# Lecture Notes: A Three-Helix Minibinder on a Helical Target Surface

## The Surface and the Binder That Covers It

The surface covered by this binder is mostly helical. It has a greasy strip flanked by acidic residues, a nearby loop that adds more hydrophobic surface, and another acidic residue just past that loop. A binder here has to bury oil and answer negative charge at the same time. The target is an ABC transporter ATP-binding protein from Nitrososphaerota, and the sequence used may be only one domain of it.

Target sequence: MDIPKVHYIVLLGFLEILDDLGGKSDVAGIASKQGLELDDLLPILESGEMLDLIQVTAGDVSITEQGHLFIVASPKVQKKMLRDIVINLDTFKKLVDLIKRSEKGRISKDEVLEFVSNQDVATQSPDGDSSNEFDWIVEWGRQALILNYDANEESISIRQR

The starting binder was a minibinder of 63 residues.

Starting design: MEISEEIFKLMEKMVEEVMNQGKMIDMADILDFIEEVAPDSNLLKFLKRVFMVFITKILRKKR

Predicted starting complex, target first:
């Protein structure tokens, strides 16, 4: 299941740090310089690779060509690029399709969690806390201008362009 | 631009309050806020770096 599990602003800040270092750097060196642990960077690295904004090779991380175009873009262009990236993730393709097929054009948190459960049974948490996946879906769907979230109903719908 | 220790502590407290309320949406609002108040590209880049570090450290504390 393709969902970035890092806050978007954290990934953006990491890309800026990496760009300042010349676009390629040692991961452990970045962690040390920022006063962070290596484990703190893992979600950032995984998400950056998922979105094709960075590439991790043998303890080094580098900005991809797409990642460089992304970080030098204006905020408005950057959001448009983000929308194109996120809407093409398999999870979001299927989720958008599910919402469009719904009777009201809107699905609840429980329906999203059921969708998540059906997508990847092998990674089902023993704690039953797939609610984290809902939160990440809402974050990335909103940041990419794909989804609207209604906090009172805890439901999502497609954002109009 | 060098941000004083006092300003860093204030920003960290704001992020902690947002995360302690358990509202993922408020993190998106932080990005919208800094993009609104810092249209200058250098300041915006700086704020993104600062928030990256603050948020990452707060998440570590919750572990």
């Amino acid at each position: 299941m393709d969902i970035p599990k890092v806050h978007y602003i954290v990934l953006l800040g990491f890309l800026e740090i990496l760009d300042d270092l010349g676009g390629k750097s040692d991961v452990a060196g970045i962690a040390s310089k920022q006063g962070l642990e290596l484990d703190d960077l893992l979600p950032i690295l995984e998400s950056g690779e998922m979105l094709d904004l960075i590439q991790v090779t043998a303890g080094d991380v580098s900005i991809t060509e797409q990642g460089h175009l992304f970080i030098v873009a204006s905020p408005k262009v950057q959001k448009k690029m983000l929308r194109d990236i996120v809407i093409n993730l398999d999870t979001f393709k299927k989720l958008v399709d599910l919402i469009k097929r719904s009777e009201k054009g809107r699905i609840s948190k429980d329906e999203v969690l059921e969708f998540v459960s059906n997508q990847d049974v092998a990674t089902q948490s023993p704690d039953g806390d797939s609610s984290n996946e809902f939160d990440w879906i809402v974050e990335w769907g909103r940041q990419a201008l794909i989804l609207n979230y209604d906090a009172n109903e805890e439901s999502i719908s497609i954002r109009q362009r | 631009m060098e941000i004083s220790e006092e300003i860093f502590k204030l920003m960290e407290k704001m992020v902690e309050e947002v995360m302690n309320q358990g509202k993922m949406i408020d993190m998106a609002d932080i990005l919208d806020f800094i993009e609104e108040v810092a249209p200058d590209s250098n300041l915006l880049k700086f704020l993104k770096r600062v928030f990256m570090v603050f948020i990452t450290k707060i998440l570590r504390k919750k572990r």

On the target, the greasy strip included Y8, I9, V10, L12, G13, F14 and I17, with E16 and D20 as its acidic neighbors. The loop contributed L36, and D40 lay beyond it. Most of the binder's contacts came from its helix 3. There M52 sat on the strip, K45, K48 and R49 faced the acids, and R60 formed a salt bridge with the target's D40. Helix 2 added L31, against Y8, I9 and L12.

Nothing below was measured: a model generated the structures, and the binding effects were predicted by scoring the interfaces in them.

## The Middle of Helix 3

Trial 1 made one substitution, F to L at position 54. F54 lay in helix 3 but had no steady contact with the target. What this variant did to predicted binding, relative to the starting design, was improve it, and L54 was carried forward. The new leucine did not touch the target either. The one gain was next door, where the binder's V53 now rested on the target's Q34. The contacts do not really explain the result.

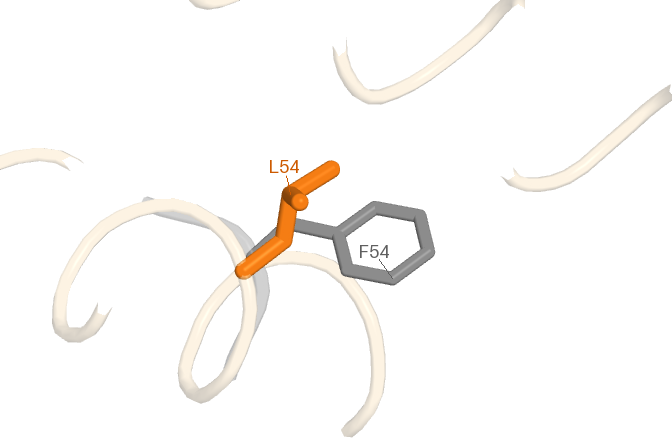
F to L at position 54, with the old side chain in gray and the new one in orange; no target residue is close enough to be drawn. Dashes in these pictures mark polar contacts in a single prediction; only those that persist from model to model count as bonds in the text.

Trial 2 combined L to V at position 43 with M to A at position 52, both in helix 3. L43 touched nothing on the target, while M52 reached V10, G13, F14, I17 and L36. Checked in silico, the pair looked like a binder upgrade, and both substitutions joined the running best. A52 kept only V10 and G13. Nearby, K57 gained a hydrogen bond to the backbone of Q34 and contact with G35, while two salt bridges disappeared, D29 with R142 and R49 with D20. A smaller side chain may simply have fitted better beside G13, but the two changes were not separated.

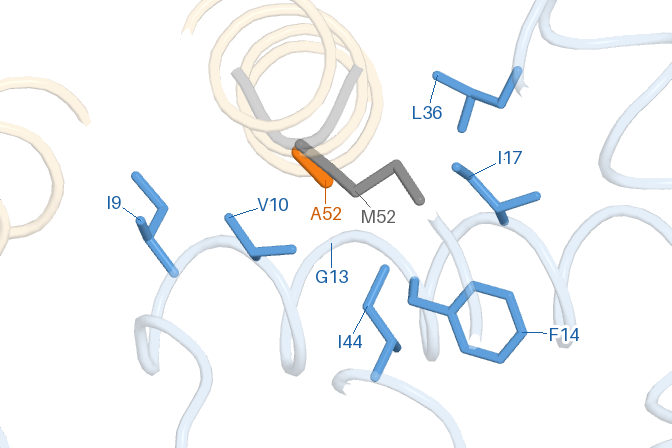
M to A at position 52, near the target's I9, V10, G13, F14, I17, L36 and I44.

Trial 3 made three substitutions: A to T at position 28, R to Y at position 49 and A to Y at position 52. A28, in helix 2, touched Q143. R49 lay along E16, I17 and D20, and A52 met V10 and G13. The short version for this triple: likely much worse binding, so the running best was kept. The contacts were not sparse. T28 hydrogen-bonded to Q143, and Y52 spread over V10, G13, F14, I17, Q34 and I44, with a hydrogen bond to Q34. Y49, however, kept only I17. One plausible factor is that tyrosine has no positive charge to offer E16 and D20, though the other two changes could share the blame.

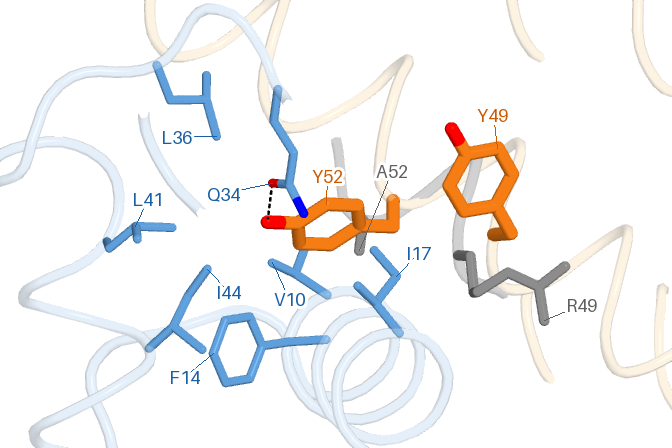
A to Y at position 52 and R to Y at position 49, near the target's V10, F14, I17, Q34, L36, L41 and I44.

## Helix 2 and Helix 3 Around Y8, I9 and E16

Trial 4 substituted M to I at position 19, D to N at position 40 and K to H at position 48. M19 in helix 1 and the binder's own D40, in a loop, made no steady contact. K48 in helix 3 lay on the target's L12 and E16. What the triple did to predicted binding, relative to the running best, was improve it, and all three changes were adopted. H48 kept L12 but not E16. Elsewhere I55 gained I9, and L31 let go of L12. This modest reshuffling does not account for the gain, and no one substitution can be credited.

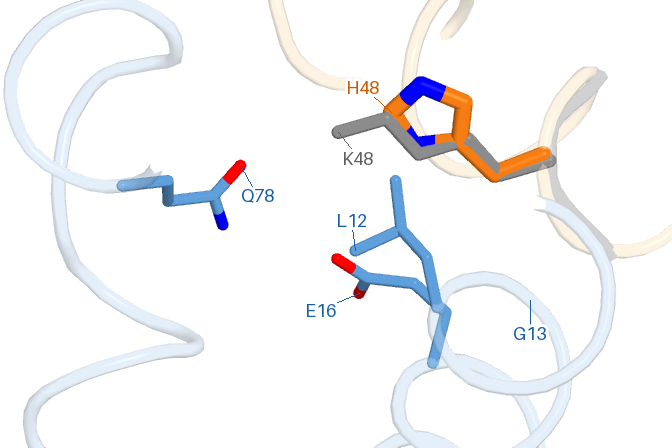
K to H at position 48, near the target's L12, G13, E16 and Q78.

Trial 5 paired L to Q at position 31 with R to K at position 49. L31, in helix 2, sat on Y8 and I9, and R49 lay on E16 and I17. Checked in silico, the pair looked like a binder downgrade, and neither change was kept. K49 held its old neighbors and added a salt bridge with D20, but Q31 touched only Y8, and both I30 and I55 lost I9. Polar glutamine was probably a poor stand-in for leucine on this greasy patch.

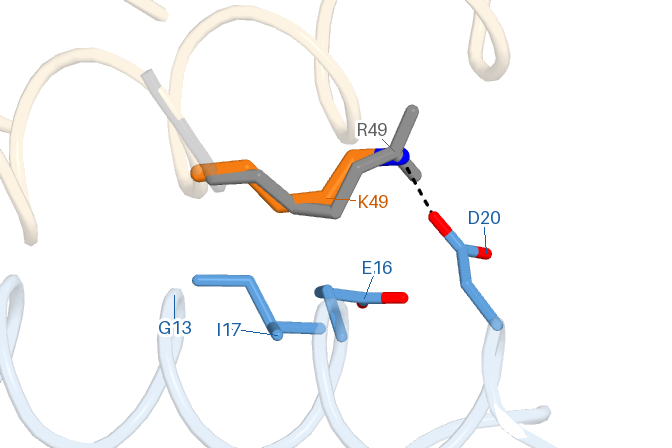
R to K at position 49, near the target's G13, E16, I17 and D20.

Trial 6 tried L to Q at position 31 again, this time with I to K at position 3. I3 made no steady contact, and L31 was still on Y8 and I9. The short version for this pair: likely far worse binding, and the running best stood. Q31 now touched both Y8 and I9 and even hydrogen-bonded to Q143, so a count of neighbors would not have foretold the result. The loss of a greasy side chain at position 31 again seems a likely factor, with the new lysine at position 3 as a possible second.

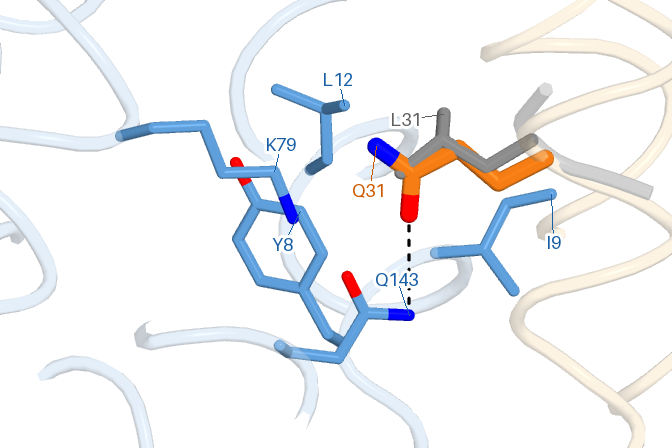
L to Q at position 31, near the target's Y8, I9, L12, K79 and Q143.

Trial 7 made two substitutions in helix 3, F to L at position 51 and K to E at position 61. F51 only grazed I9, and K61 touched nothing. What the pair did to predicted binding, relative to the running best, was essentially nothing, and it was not carried forward. L51 settled more firmly on I9, D29 regained its salt bridge with R142, and I30 lost I9. Leucine and phenylalanine are both hydrophobic, which may be why I9 accepted either.

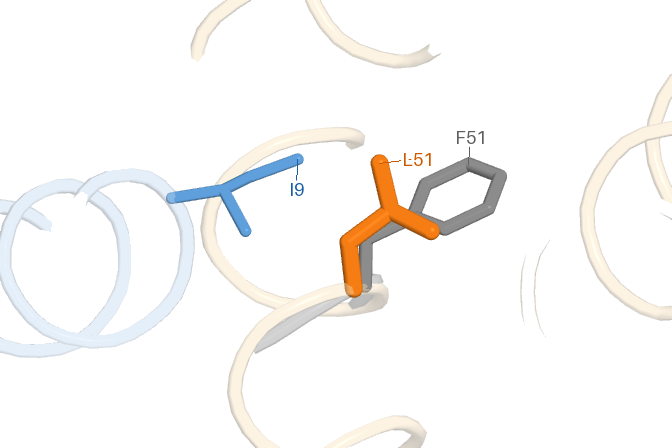
F to L at position 51, near the target's I9.

## The Acidic Side, E16 and D20

Trial 8 combined L to V at position 31 with R to D at position 49. L31 covered Y8 and I9, and R49 lay on E16 and I17. Checked in silico, the pair looked like a severe binder downgrade, and the running best was unchanged. The model did not settle on a reliable placement for this variant, so there are no new contacts to read. A likely contributor is charge: aspartate would put a negative group close to E16 and D20, where like charges repel.

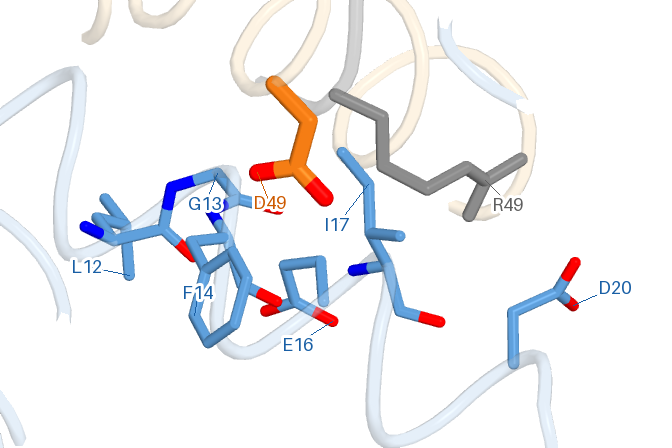
R to D at position 49, laid onto the earlier design's pose, near the target's L12, G13, F14, E16, I17 and D20.

Trial 9 substituted L to H at position 31, K to M at position 45 and V to L at position 53. L31 was on Y8 and I9, K45 on E16, and V53 on Q34. The short version for this triple: likely far worse binding, and none of it was retained. Again the predicted placement was too uncertain to interpret. Methionine cannot supply the positive charge that K45 held near E16, which may have hurt, but the trial does not separate that from the other two changes.

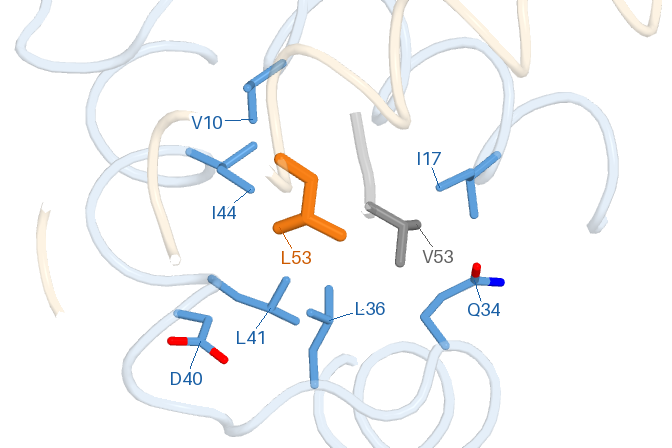
V to L at position 53, laid onto the earlier design's pose, near the target's V10, I17, Q34, L36, D40, L41 and I44.

Trial 10 made four substitutions: M to E at position 24, K to R at position 45, R to E at position 49 and T to D at position 56. M24, in a loop, had no steady contact. K45 lay on E16, R49 on E16 and I17, and T56 on L36 and the target's D40. What the set did to predicted binding, relative to the running best, was reduce it greatly, and it was dropped. No dependable arrangement emerged from the model. Two of the new acids would have faced acidic ground, at positions 49 and 56, so repulsion is a reasonable suspicion.

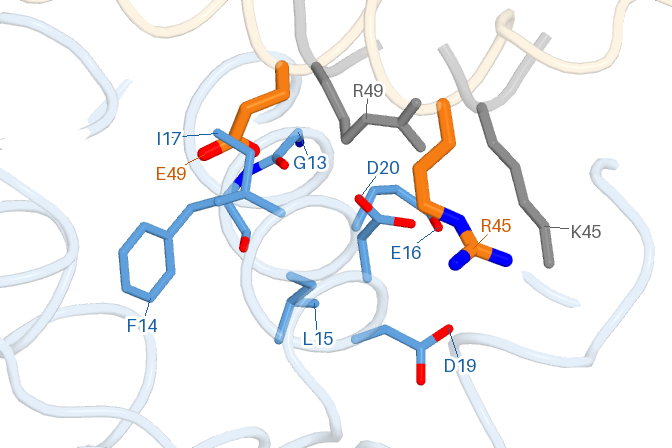
R to E at position 49 and K to R at position 45, laid onto the earlier design's pose, near the target's G13, F14, L15, E16, I17, D19 and D20.

Trial 11 brought together E to M at position 35, H to W at position 48 and R to M at position 49. E35, in helix 2, brushed P75. H48 rested on L12, and R49 on E16 and I17. Checked in silico, the triple looked like a drastic binder downgrade, and the running best was left alone. The variant's pose was not trustworthy enough to describe. Methionine at position 49 kept length but gave up the positive charge, which probably mattered beside E16.

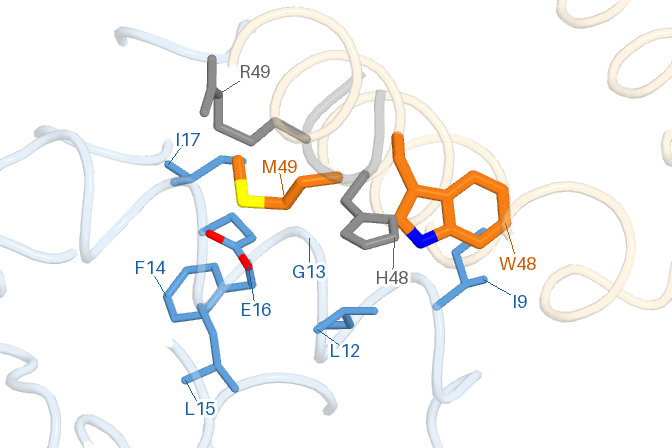
R to M at position 49 and H to W at position 48, laid onto the earlier design's pose, near the target's I9, L12, G13, F14, L15, E16 and I17.

## From the Loop to the Far End of Helix 3

Trial 12 substituted M to G at position 24, N to K at position 42, R to K at position 49 and T to I at position 56. M24 and N42 had no steady contact, R49 lay on E16 and I17, and T56 touched L36 and the target's D40. The short version for this set: likely better binding, and all four changes entered the running best. K49 touched G13, E16 and I17 and formed a salt bridge with D20. I56 kept its neighbors and added V10, and H48 now hydrogen-bonded to E16. Greasy isoleucine plausibly suited V10 and L36 better than threonine, but the gain belongs to the set.

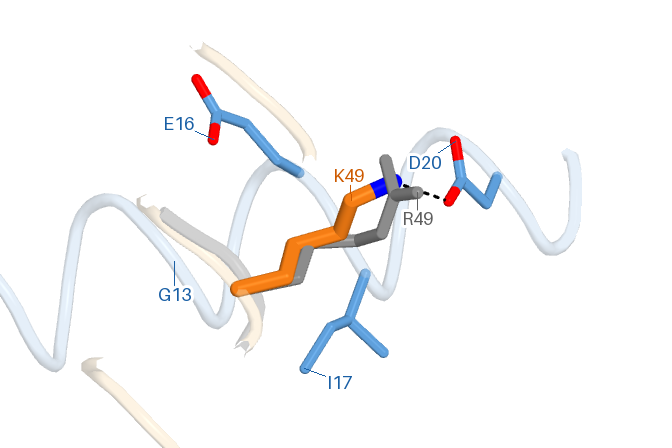
R to K at position 49, near the target's G13, E16, I17 and D20.

Trial 13 made three substitutions: M to S at position 27, K to R at position 45 and K to G at position 49. M27, in helix 2, sat on H7, K45 on E16, and K49 on G13, E16 and I17 with its salt bridge to D20. What the triple did to predicted binding, relative to the running best, was reduce it, and it was set aside. S27 hydrogen-bonded to E139 and Q143, and R45 formed salt bridges with D19 and D20. G49, with no side chain to offer, only skimmed G13 and I17, and that loss may have outweighed the gains.

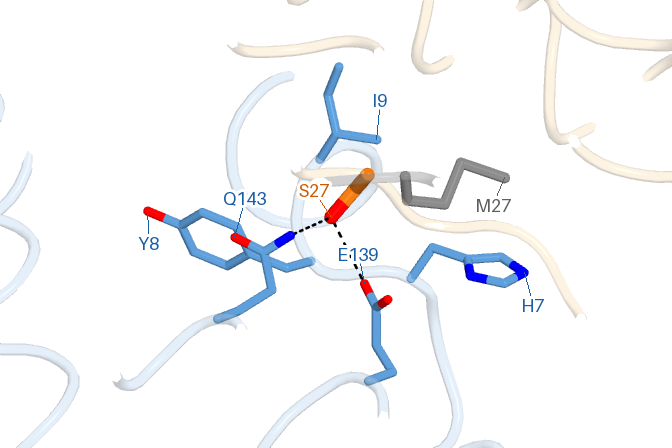
M to S at position 27, near the target's H7, Y8, I9, E139 and Q143.

Trial 14 changed E to K at position 16, I to Q at position 25 and D to E at position 32. None of the three, including the binder's own E16 in helix 1, had a steady contact. Checked in silico, the set looked like a wash, and the running best stayed in place. Q25, in the loop, now touched R142, while K16 and E32 still met nothing. Changes this far from the main contacts might be expected to matter little.

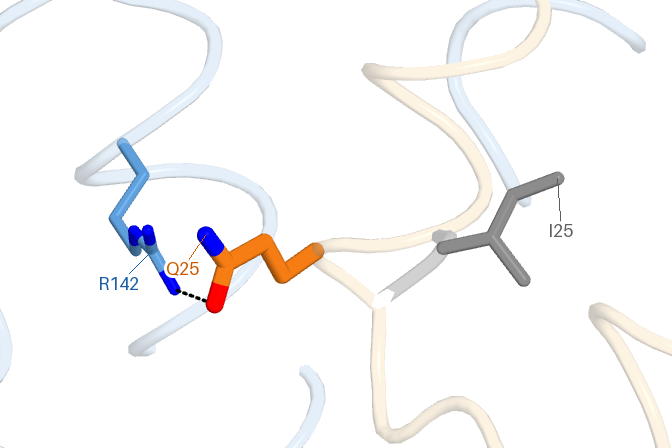
I to Q at position 25, with the old binder laid onto the new pose, near the target's R142.

Trial 15 tested L to E at position 59, alone. L59, in helix 3, barely reached H7. The short version for this substitution: likely no change, so it was not adopted. E59 did form a hydrogen bond with H7, yet this new polar contact appeared to add little overall.

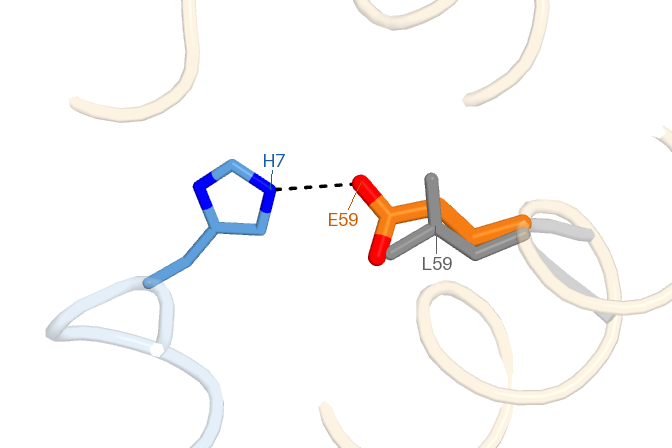
L to E at position 59, near the target's H7.

Trial 16 paired K to R at position 45 with I to F at position 56. K45 lay on E16, and I56 on V10, L36 and the target's D40. What the pair did to predicted binding, relative to the running best, was reduce it, and the design from trial 12 remained in front. R45 hydrogen-bonded to the backbone of E16 and formed salt bridges with D19 and D20. F56 reached I44 but lost V10, and I30 lost I9. The larger phenylalanine may have fitted less well, though the arginine could also have contributed.

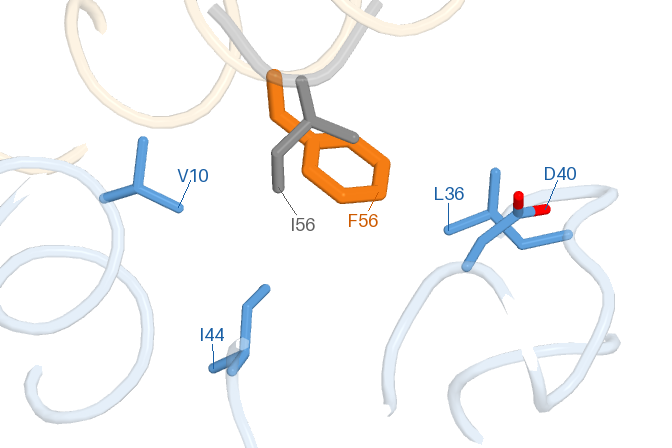
I to F at position 56, near the target's V10, L36, D40 and I44.

The overall best was therefore the design from trial 12, predicted to bind far better than the start.

Final design: MEISEEIFKLMEKMVEEVINQGKGIDMADILDFIEEVAPNSKVLKFLHKVFAVLIIKILRKKR

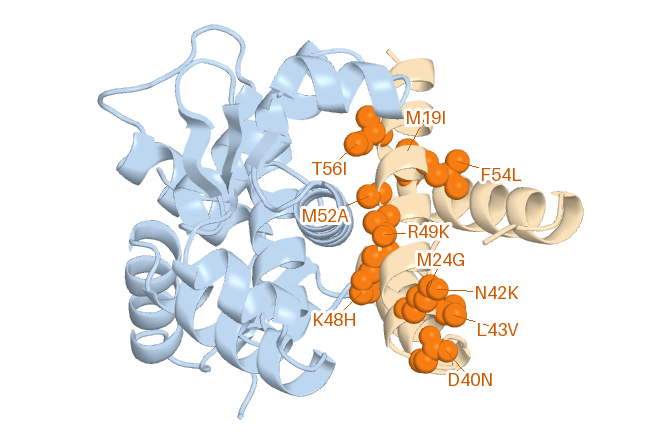
The whole final complex, with the target in pale blue, the binder in pale orange and the side chains that differ from the start as orange spheres.

## What This Target Wants from a Binder

The predictions favor a greasy core with positive charge beside it. Helix 3 carries most of this interface. At position 49 they favor lysine, on E16 and I17 with a salt bridge to D20. Arginine served earlier designs, while Y, D, E, M and G appeared only in losing sets. Position 45 seems best left as lysine near E16: methionine and arginine both lost, always in company, even when arginine gained salt bridges.

For the greasy contacts, the predictions favor leucine at position 31, against Y8 and I9. Glutamine lost there twice, and valine and histidine lost too, each alongside other changes. Position 52 seems to want a small residue beside V10 and G13, since alanine came in with a gain and tyrosine with a large loss. Position 56 favors a medium hydrophobic residue such as isoleucine, near V10 and L36. Position 51 accepted either phenylalanine or leucine on I9.

K57, at the backbone of Q34, and R60, bridging to the target's D40, were never varied, so their importance is inferred from contacts alone. Positions 25 and 59 look tolerant and offer little leverage.

The clearest things to avoid are acidic side chains facing E16, D20 or the target's D40, and polar ones on the Y8 and I9 patch. An added hydrogen bond or a longer list of neighbors did not reliably bring better predicted binding. Most substitutions were tried in groups, so these preferences are best treated as hypotheses to test one position at a time.